Biochemist: The target is the bacterial divalent-cation tolerance protein CutA.

Target sequence: MSPTASTQEVVTLLTAAPGMEEAKRIARSLVSERLAACANVIPGVLSVYWWEGQVQEEQEAMLVIKTTAAQVNALETRLVELHPYDVPELLSIPVTGGHPPYIAWVSSEVGG

Starting nanobody: DVQLVESGGGLVQPGGSLRLSCAASGRTLIDYAMGWFRQAPGKAREFVVAIKRNGITYDAVSLEGRFTISRDNAKNTVYLQINSLRPEDTAVYYCASGSPYNRGPVYSESTYKYWGQGTLVTVSS

Predicted structure:
Amino acid sequence: MSPTASTQEVVTLLTAAPGMEEAKRIARSLVSERLAACANVIPGVLSVYWWEGQVQEEQEAMLVIKTTAAQVNALETRLVELHPYDVPELLSIPVTGGHPPYIAWVSSEVGG
Amino acid sequence: DVQLVESGGGLVQPGGSLRLSCAASGRTLIDYAMGWFRQAPGKAREFVVAIKRNGITYDAVSLEGRFTISRDNAKNTVYLQINSLRPEDTAVYYCASGSPYNRGPVYSESTYKYWGQGTLVTVSS
């Protein structure tokens, strides 16, 4: 029986950076190093969170990063190295479906 | 009560090297981000280098890798190794320790809750 059904799953990672300059730097590094096929950079994110007994509000930029399950551990390691936060937001979300040519493209572009 | 005490500053010649120390009391440094900042006469204080609690370092690109942070957990001490010293490195160097749960970038002063009194490094003056 062939294991063709699930061996190269696409994974989306989410992280927030302090601003567009840092977000663009991280995105360019991950893509150029072939750890991610694509990273969307979203400016103008208002982050609301509890910190030291108070609700805080900060402006950030969000990255939506597309890679594969095979690459995700290496990507996470590299992202932590690049990220200026001590404890960066880093959430991994499996992709349960999508447009097949796009899914194939993601798998073909990482690992190079 | 958290205290950070820098030492090791002094007069050095250009091209030389110097190692600064930051001894901490009142907290265990491995659990916090630690940073080095410096303030030259008449200038704003600027970021030099930091070490995250997981041991990964972040340094100012403009300093060209001449500044290295390290940590000795047994001595609860953080070090700054400064190589290839230049006259523009003349400054008071400050050690800083982050908040318990840090949500800001390690290169920002606002990320750090506790600060030392500083140690002066003078290059060829």

Structural biologist: All structures and binding changes here are computed predictions, not measurements.

Biochemist: Numbering sequentially along each chain, the binder's Asn54 in CDR2 grazes the target's Val80. Does the binder bind better with N54I?

Structural biologist: Yes, it is predicted to, and this becomes the template. Ile54 also only grazes Val80, so the contacts don't explain the gain.

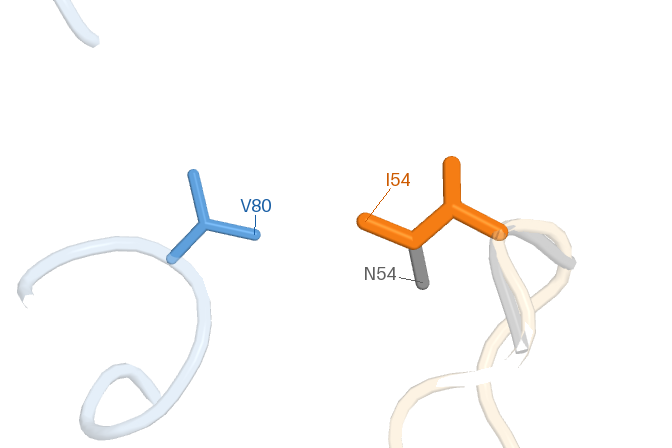
N54I beside target Val80, with the old side chain gray, the new one orange and target residues blue. In every panel, a dashed line is a polar contact in that particular model; a bond that most other predictions lack is treated as absent in the text.

Biochemist: Tyr58 in CDR2 hydrogen-bonds to target Arg25 and rests against Pro84, while Gly104 in CDR3 brushes target Tyr85 and Asp86. Suppose Y58R and G104E were introduced. What would happen?

Structural biologist: Binding would likely improve, so both join the template. Arg58 forms a salt bridge with target Glu22, which may outweigh the like charges: Arg58 near target Arg25, and Glu104 near target Glu58. Neither mutation can be credited alone.

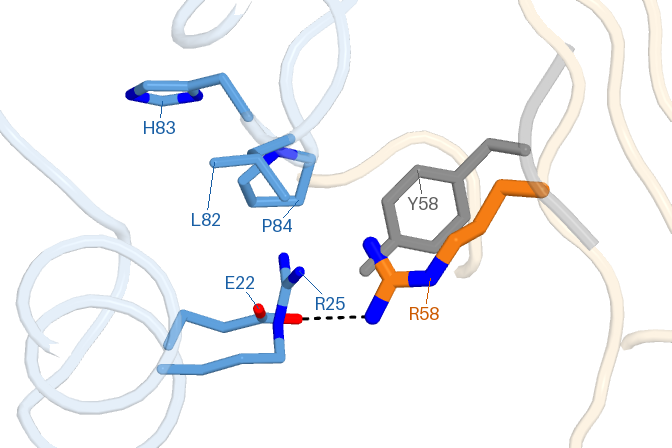
Y58R with target Glu22, Arg25 and Pro84.

Biochemist: In CDR3, Pro100 skims target Glu52, and Tyr101 contacts target Val87, its backbone hydrogen-bonding to Trp51. Say whether P100K with Y101L raises binding.

Structural biologist: It doesn't; predicted binding is flat, and the template stands. Lys100 finds no lasting partner, while Leu101 keeps the tyrosine's contacts, suggesting they need no ring.

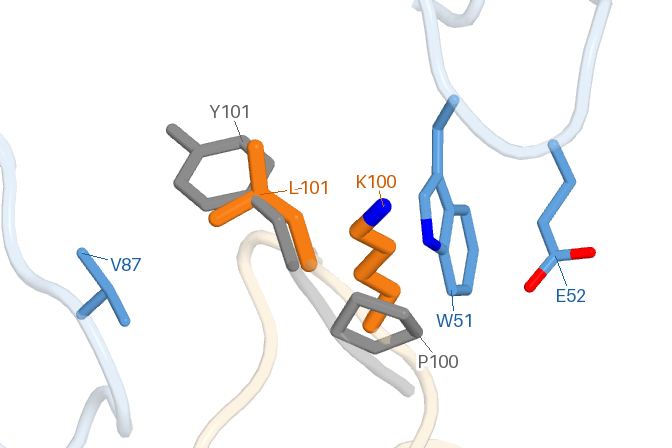
P100K and Y101L with target Trp51, Glu52 and Val87.

Biochemist: Arg53 in CDR2 lies against target Asp86 and Val87, holding Asp86 by a salt bridge and a backbone hydrogen bond. Tell me what R53L does to affinity, alongside Y101N at that Trp51 and Val87 contact.

Structural biologist: The pair lowers predicted affinity. Leu53 keeps only the backbone bond, and Asn101 hardly reaches the target. Lost charge pairing and lost packing could both contribute.

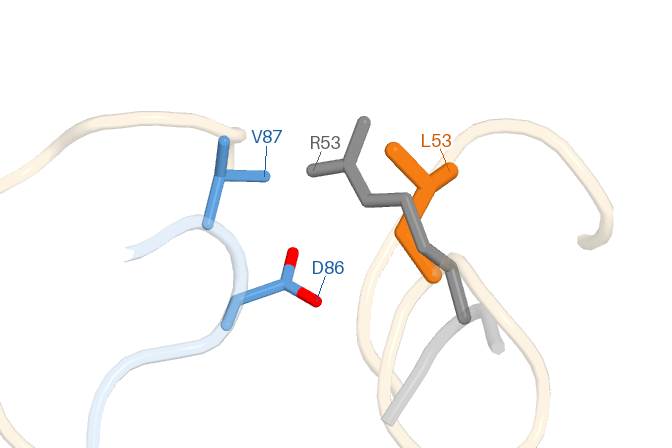
R53L with target Asp86 and Val87.

Biochemist: Tyr107 in CDR3 sits against target Glu22 and Pro84, hydrogen-bonding to the glutamate. Would Y107K be a gain or a loss?

Structural biologist: A predicted loss. Lys107 makes no stable contact, and the binder's Arg58 trades its Glu22 salt bridge for bonds to the target backbone. A nearby acid apparently doesn't guarantee lysine a partner.

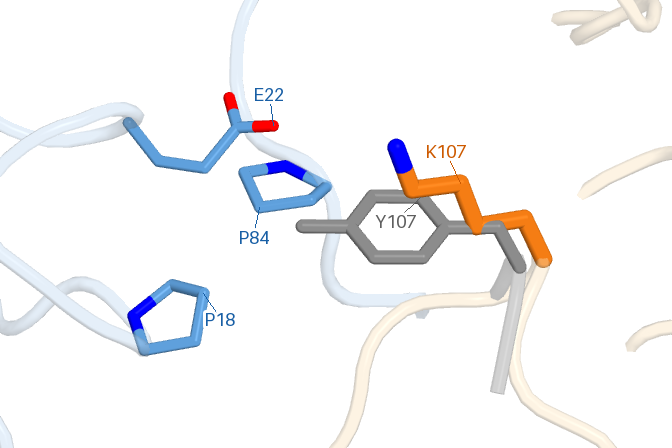
Y107K with target Pro18, Glu22 and Pro84.

Biochemist: Ile56 in CDR2 leans on target Val80 and Glu81, and Tyr101 still meets target Trp51 and Val87. Up, down, or flat: binding after I56Y with Y101K?

Structural biologist: Flat in the model, so neither stays. Tyr56 keeps the same neighbours. Lys101 lies along target Tyr49 and Trp51 and pairs with Glu58, but gives up Val87 and the backbone bond, perhaps an even trade.

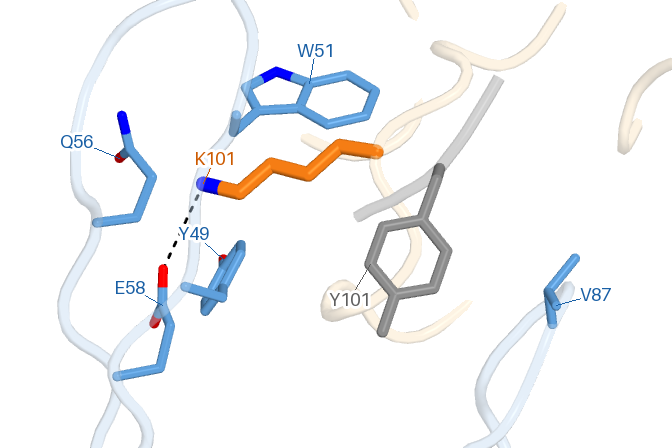
Y101K with target Tyr49, Trp51, Glu58 and Val87.

Biochemist: Val106 in CDR3 touches target Asp86 and makes a backbone hydrogen bond to Pro84. Is binding better with V106E?

Structural biologist: No, the prediction is worse. The backbone bond survives, but the Asp86 contact goes, and the binder's Pro105 leaves target Tyr85. A carboxylate probably sits poorly beside Asp86.

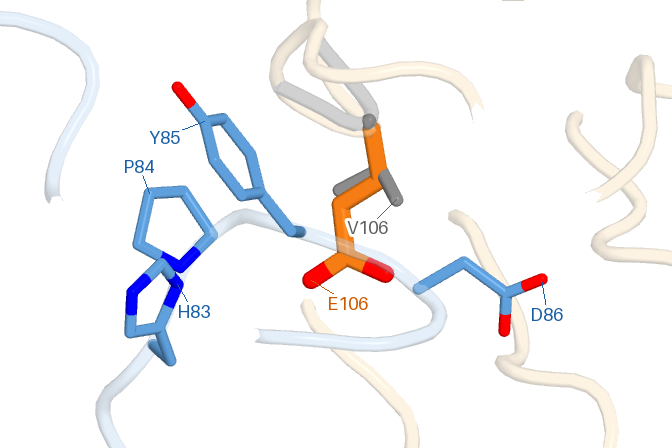
V106E with target Pro84, Tyr85 and Asp86.

Biochemist: In CDR3, Asn102 touches target Trp51. Arg103 lies against target Tyr49 and Tyr85 and forms salt bridges with Glu60 and Glu89. Suppose we introduced N102T and R103Y?

Structural biologist: Binding would probably weaken. Thr102 scarcely meets Trp51. Tyr103 keeps Tyr49 and a backbone bond to Tyr85 but loses the salt bridges, a plausible cost, though the mutations aren't separated.

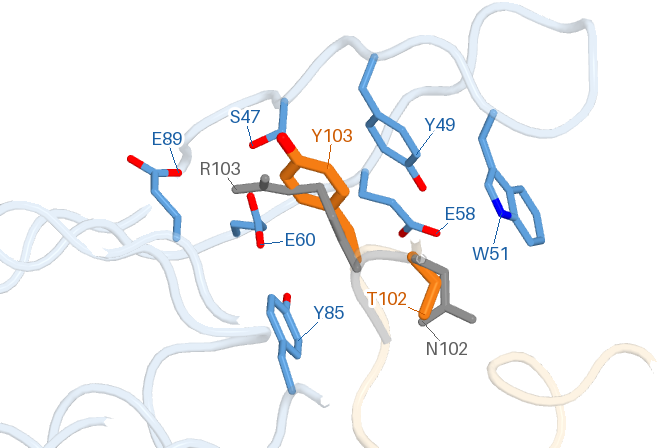
N102T and R103Y with target Tyr49, Trp51, Glu60, Tyr85 and Glu89.

Biochemist: Ala33 in CDR1 touches target Asp86. Say whether A33K raises binding when paired with N102D at the Trp51 contact.

Structural biologist: It doesn't; computed binding is level, and the template is unchanged. Both new residues keep the old contacts. The binder's Arg53 loses its Asp86 salt bridge while Pro100 gains contacts with target Asp86 and Val87, possibly compensating.

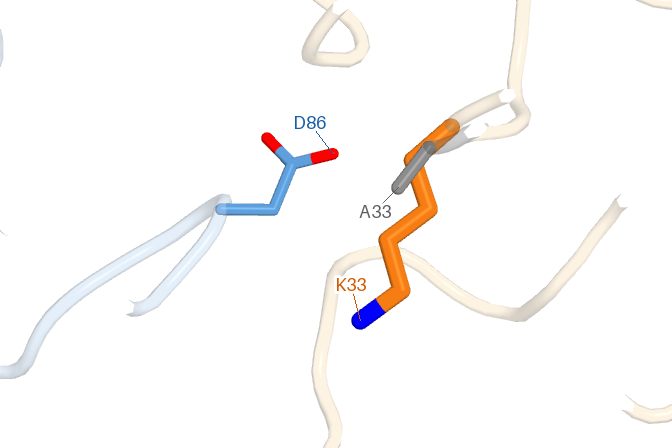
A33K beside target Asp86.

Biochemist: Take Ala33 by target Asp86 again, and Arg103 bridging target Glu60 and Glu89. What do A33Y and R103H do to affinity?

Structural biologist: They leave predicted affinity about unchanged, and neither is kept. Tyr33 still touches Asp86. His103 lacks the salt bridges but hydrogen-bonds to Glu60 and nestles among target Tyr49, Glu58 and Tyr85, which may substitute.

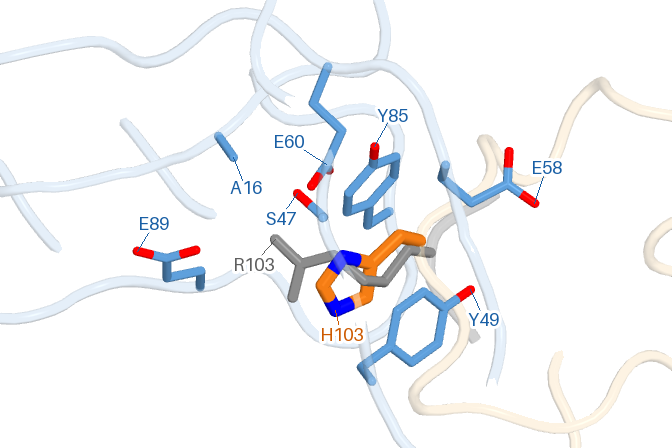
R103H with target Tyr49, Glu58, Glu60, Tyr85 and Glu89.

Biochemist: Pro100 skims target Glu52, and Asn102 rests on target Trp51. Would P100S with N102R be a gain or a loss?

Structural biologist: A predicted gain, and both enter the template. Ser100 has no regular partner. Arg102 keeps Trp51 and adds a salt bridge to target Glu58. Arginine suits an aromatic surface edged with acid, though replacing the proline may matter too.

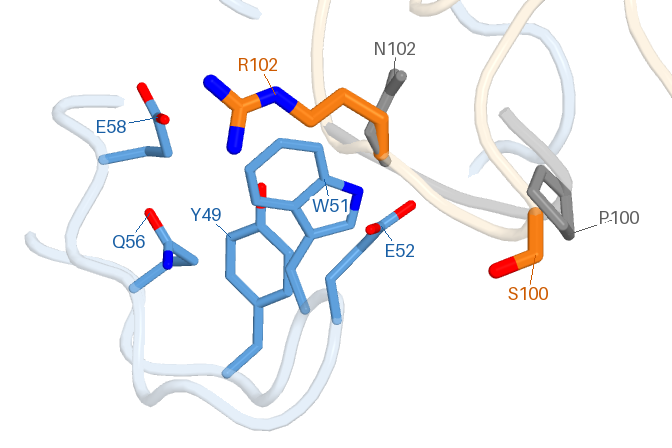
P100S and N102R with target Trp51, Glu52 and Glu58.

Biochemist: Ile56 contacts target Val80 and Glu81, and Tyr107 contacts target Glu22 and Pro84. Up, down, or flat after I56Y with Y107N?

Structural biologist: Far down in the prediction, with no reliable placement of the binder to read contacts from. I56Y appeared in a neutral pair earlier, which casts suspicion on Y107N without isolating it.

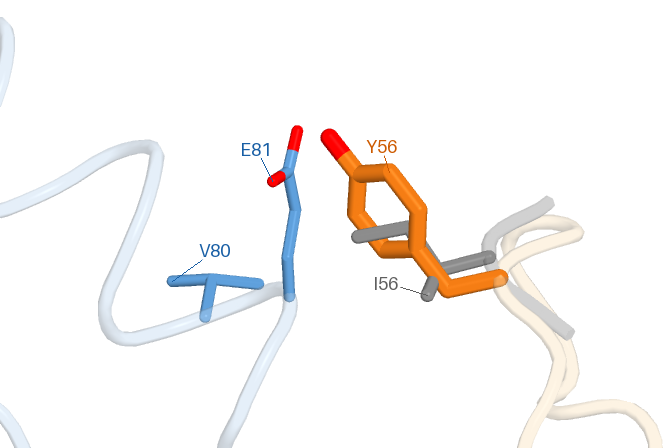
I56Y with target Val80 and Glu81.

Biochemist: Does Y107D alone, at that Glu22 and Pro84 contact, give better binding?

Structural biologist: No, far worse in the model. Asp107 puts negative charge beside target Glu22, and other CDR3 contacts with target Tyr49, Trp51 and Val87 disappear. Repulsion probably unsettles the loop.

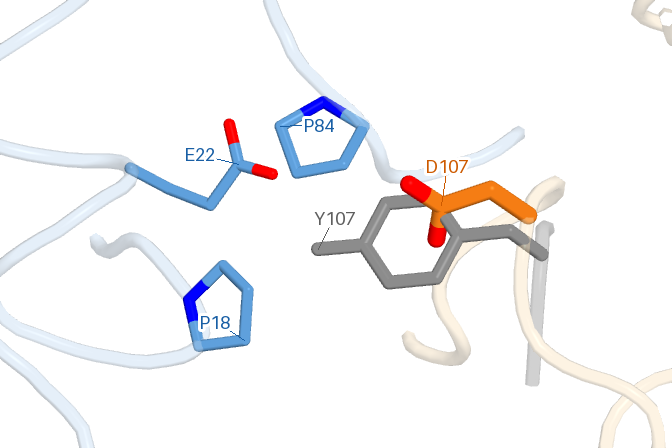
Y107D with target Pro18, Glu22 and Pro84.

Biochemist: Tyr101 now touches target Tyr49 and Val87, with its backbone bond to Trp51. What would happen with Y101V?

Structural biologist: Probably little change, so the template stays. Valine keeps only Val87, suggesting that a modest hydrophobic side chain suffices here.

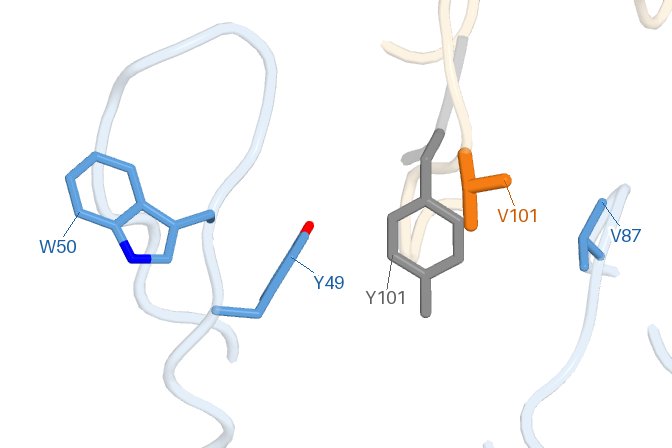
Y101V with target Tyr49 and Val87.

Biochemist: Arg53 holds target Asp86 and touches Val87, while Glu104 sits near target Glu58. Say whether R53P with E104Q raises binding.

Structural biologist: It doesn't; it lowers predicted binding sharply, leaving no trustworthy model of the complex. Proline has neither a charge nor a backbone NH to offer Asp86, making it the likelier cause, but this step can't separate the two.

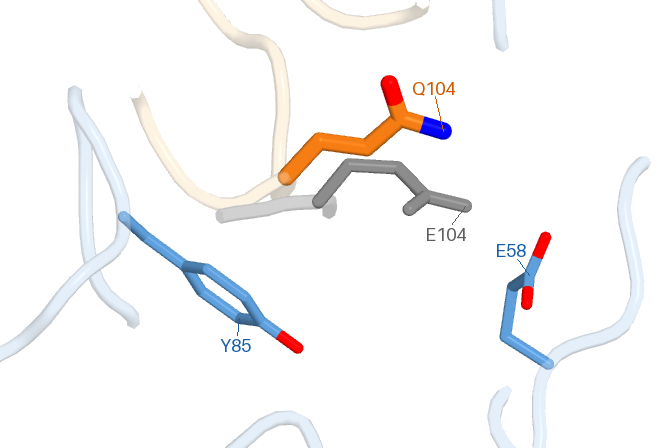
E104Q with target Glu58 and Tyr85.

Biochemist: Tell me what A33Y alone does to affinity, replacing the alanine against target Asp86.

Structural biologist: It lowers it, as modelled on this template. Tyr33 keeps Asp86, but the binder's Arg53 loses target Val87, Ser99 loses target Trp51, and Tyr101 loses target Tyr49. Bulk may displace the neighbouring loops, although the earlier pairs containing Lys33 or Tyr33 absorbed it.

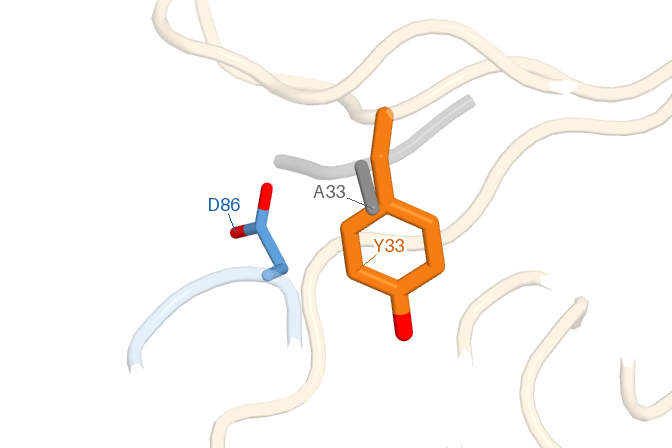
A33Y beside target Asp86.

Biochemist: Would A33V, at the same Asp86 contact, be a gain or a loss?

Structural biologist: A computed loss. Valine still touches Asp86, but Arg53 again leaves target Val87, and Tyr101 leaves target Tyr49 and Trp51. Even modest bulk seems to disturb this template.

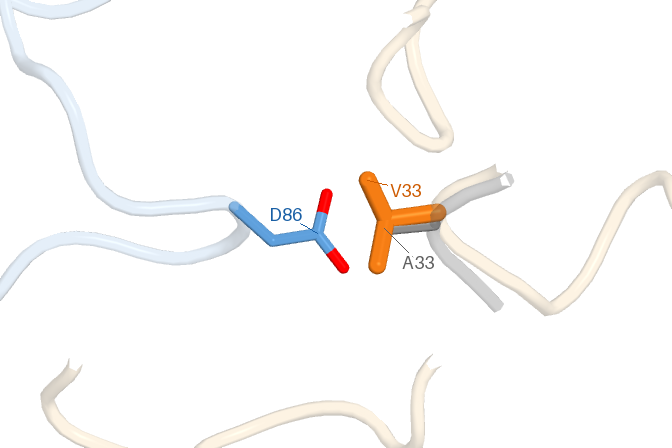
A33V beside target Asp86.

Biochemist: Back to Tyr107, against target Glu22 and Pro84. Up, down, or flat after Y107S?

Structural biologist: Flat by prediction, so it isn't adopted. Ser107 makes no lasting contact, the binder's Pro105 picks up Pro84, and Arg58 shifts as it did with Lys107. The ring thus seems dispensable, and the contacts don't fully explain why serine fares better than lysine.

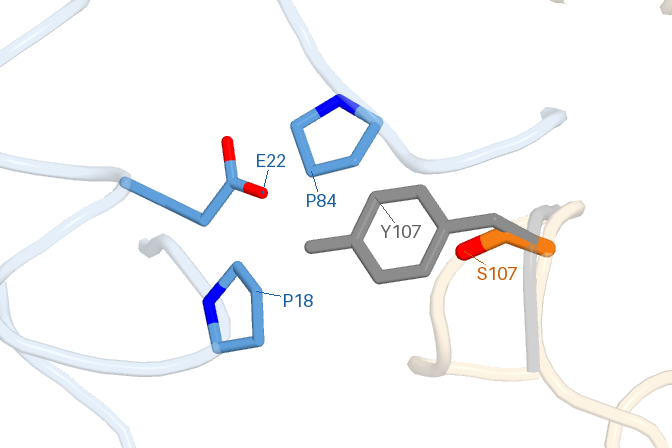
Y107S with target Pro18, Glu22 and Pro84.

Biochemist: Which design comes out best overall?

Structural biologist: The template carrying N54I, Y58R, P100S, N102R and G104E. It is predicted to bind far better than the start, with a confidently modelled interface.

Final sequence: DVQLVESGGGLVQPGGSLRLSCAASGRTLIDYAMGWFRQAPGKAREFVVAIKRIGITRDAVSLEGRFTISRDNAKNTVYLQINSLRPEDTAVYYCASGSSYRREPVYSESTYKYWGQGTLVTVSS

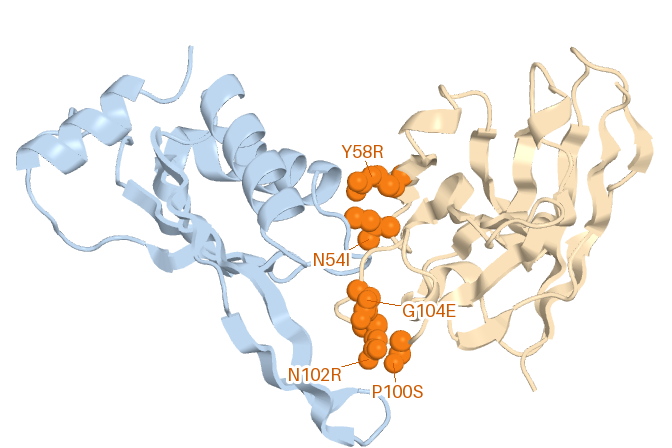
The final complex, target pale blue and binder pale orange, with side chains that differ from the start as orange spheres.

Biochemist: What does this target want from a binder?

Structural biologist: The predictions favor a firm hold on the target's Pro84 to Val87 loop and well-placed positive charge facing its acids. The binder's Lys52, never varied, hydrogen-bonds to the backbone in and beside that loop, Arg53 pairs with Asp86, and Val106 bonds to the Pro84 backbone. Around them, Arg58 meets target Glu22, Arg102 meets target Trp51 and Glu58, and Arg103 meets target Glu60 and Glu89, though much of that evidence comes from paired mutations.

They also favor alanine at binder position 33, isoleucine over asparagine at 54, and tyrosine or serine at 107, while 101 accepts smaller hydrophobic residues. They disfavor extra bulk at 33 on its own, acids at 106 or 107, lysine at 107, and the pairs that remove Arg53. Charge seems to depend on placement, since Lys100 finds no partner and Glu104 persists in the best design beside a target glutamate.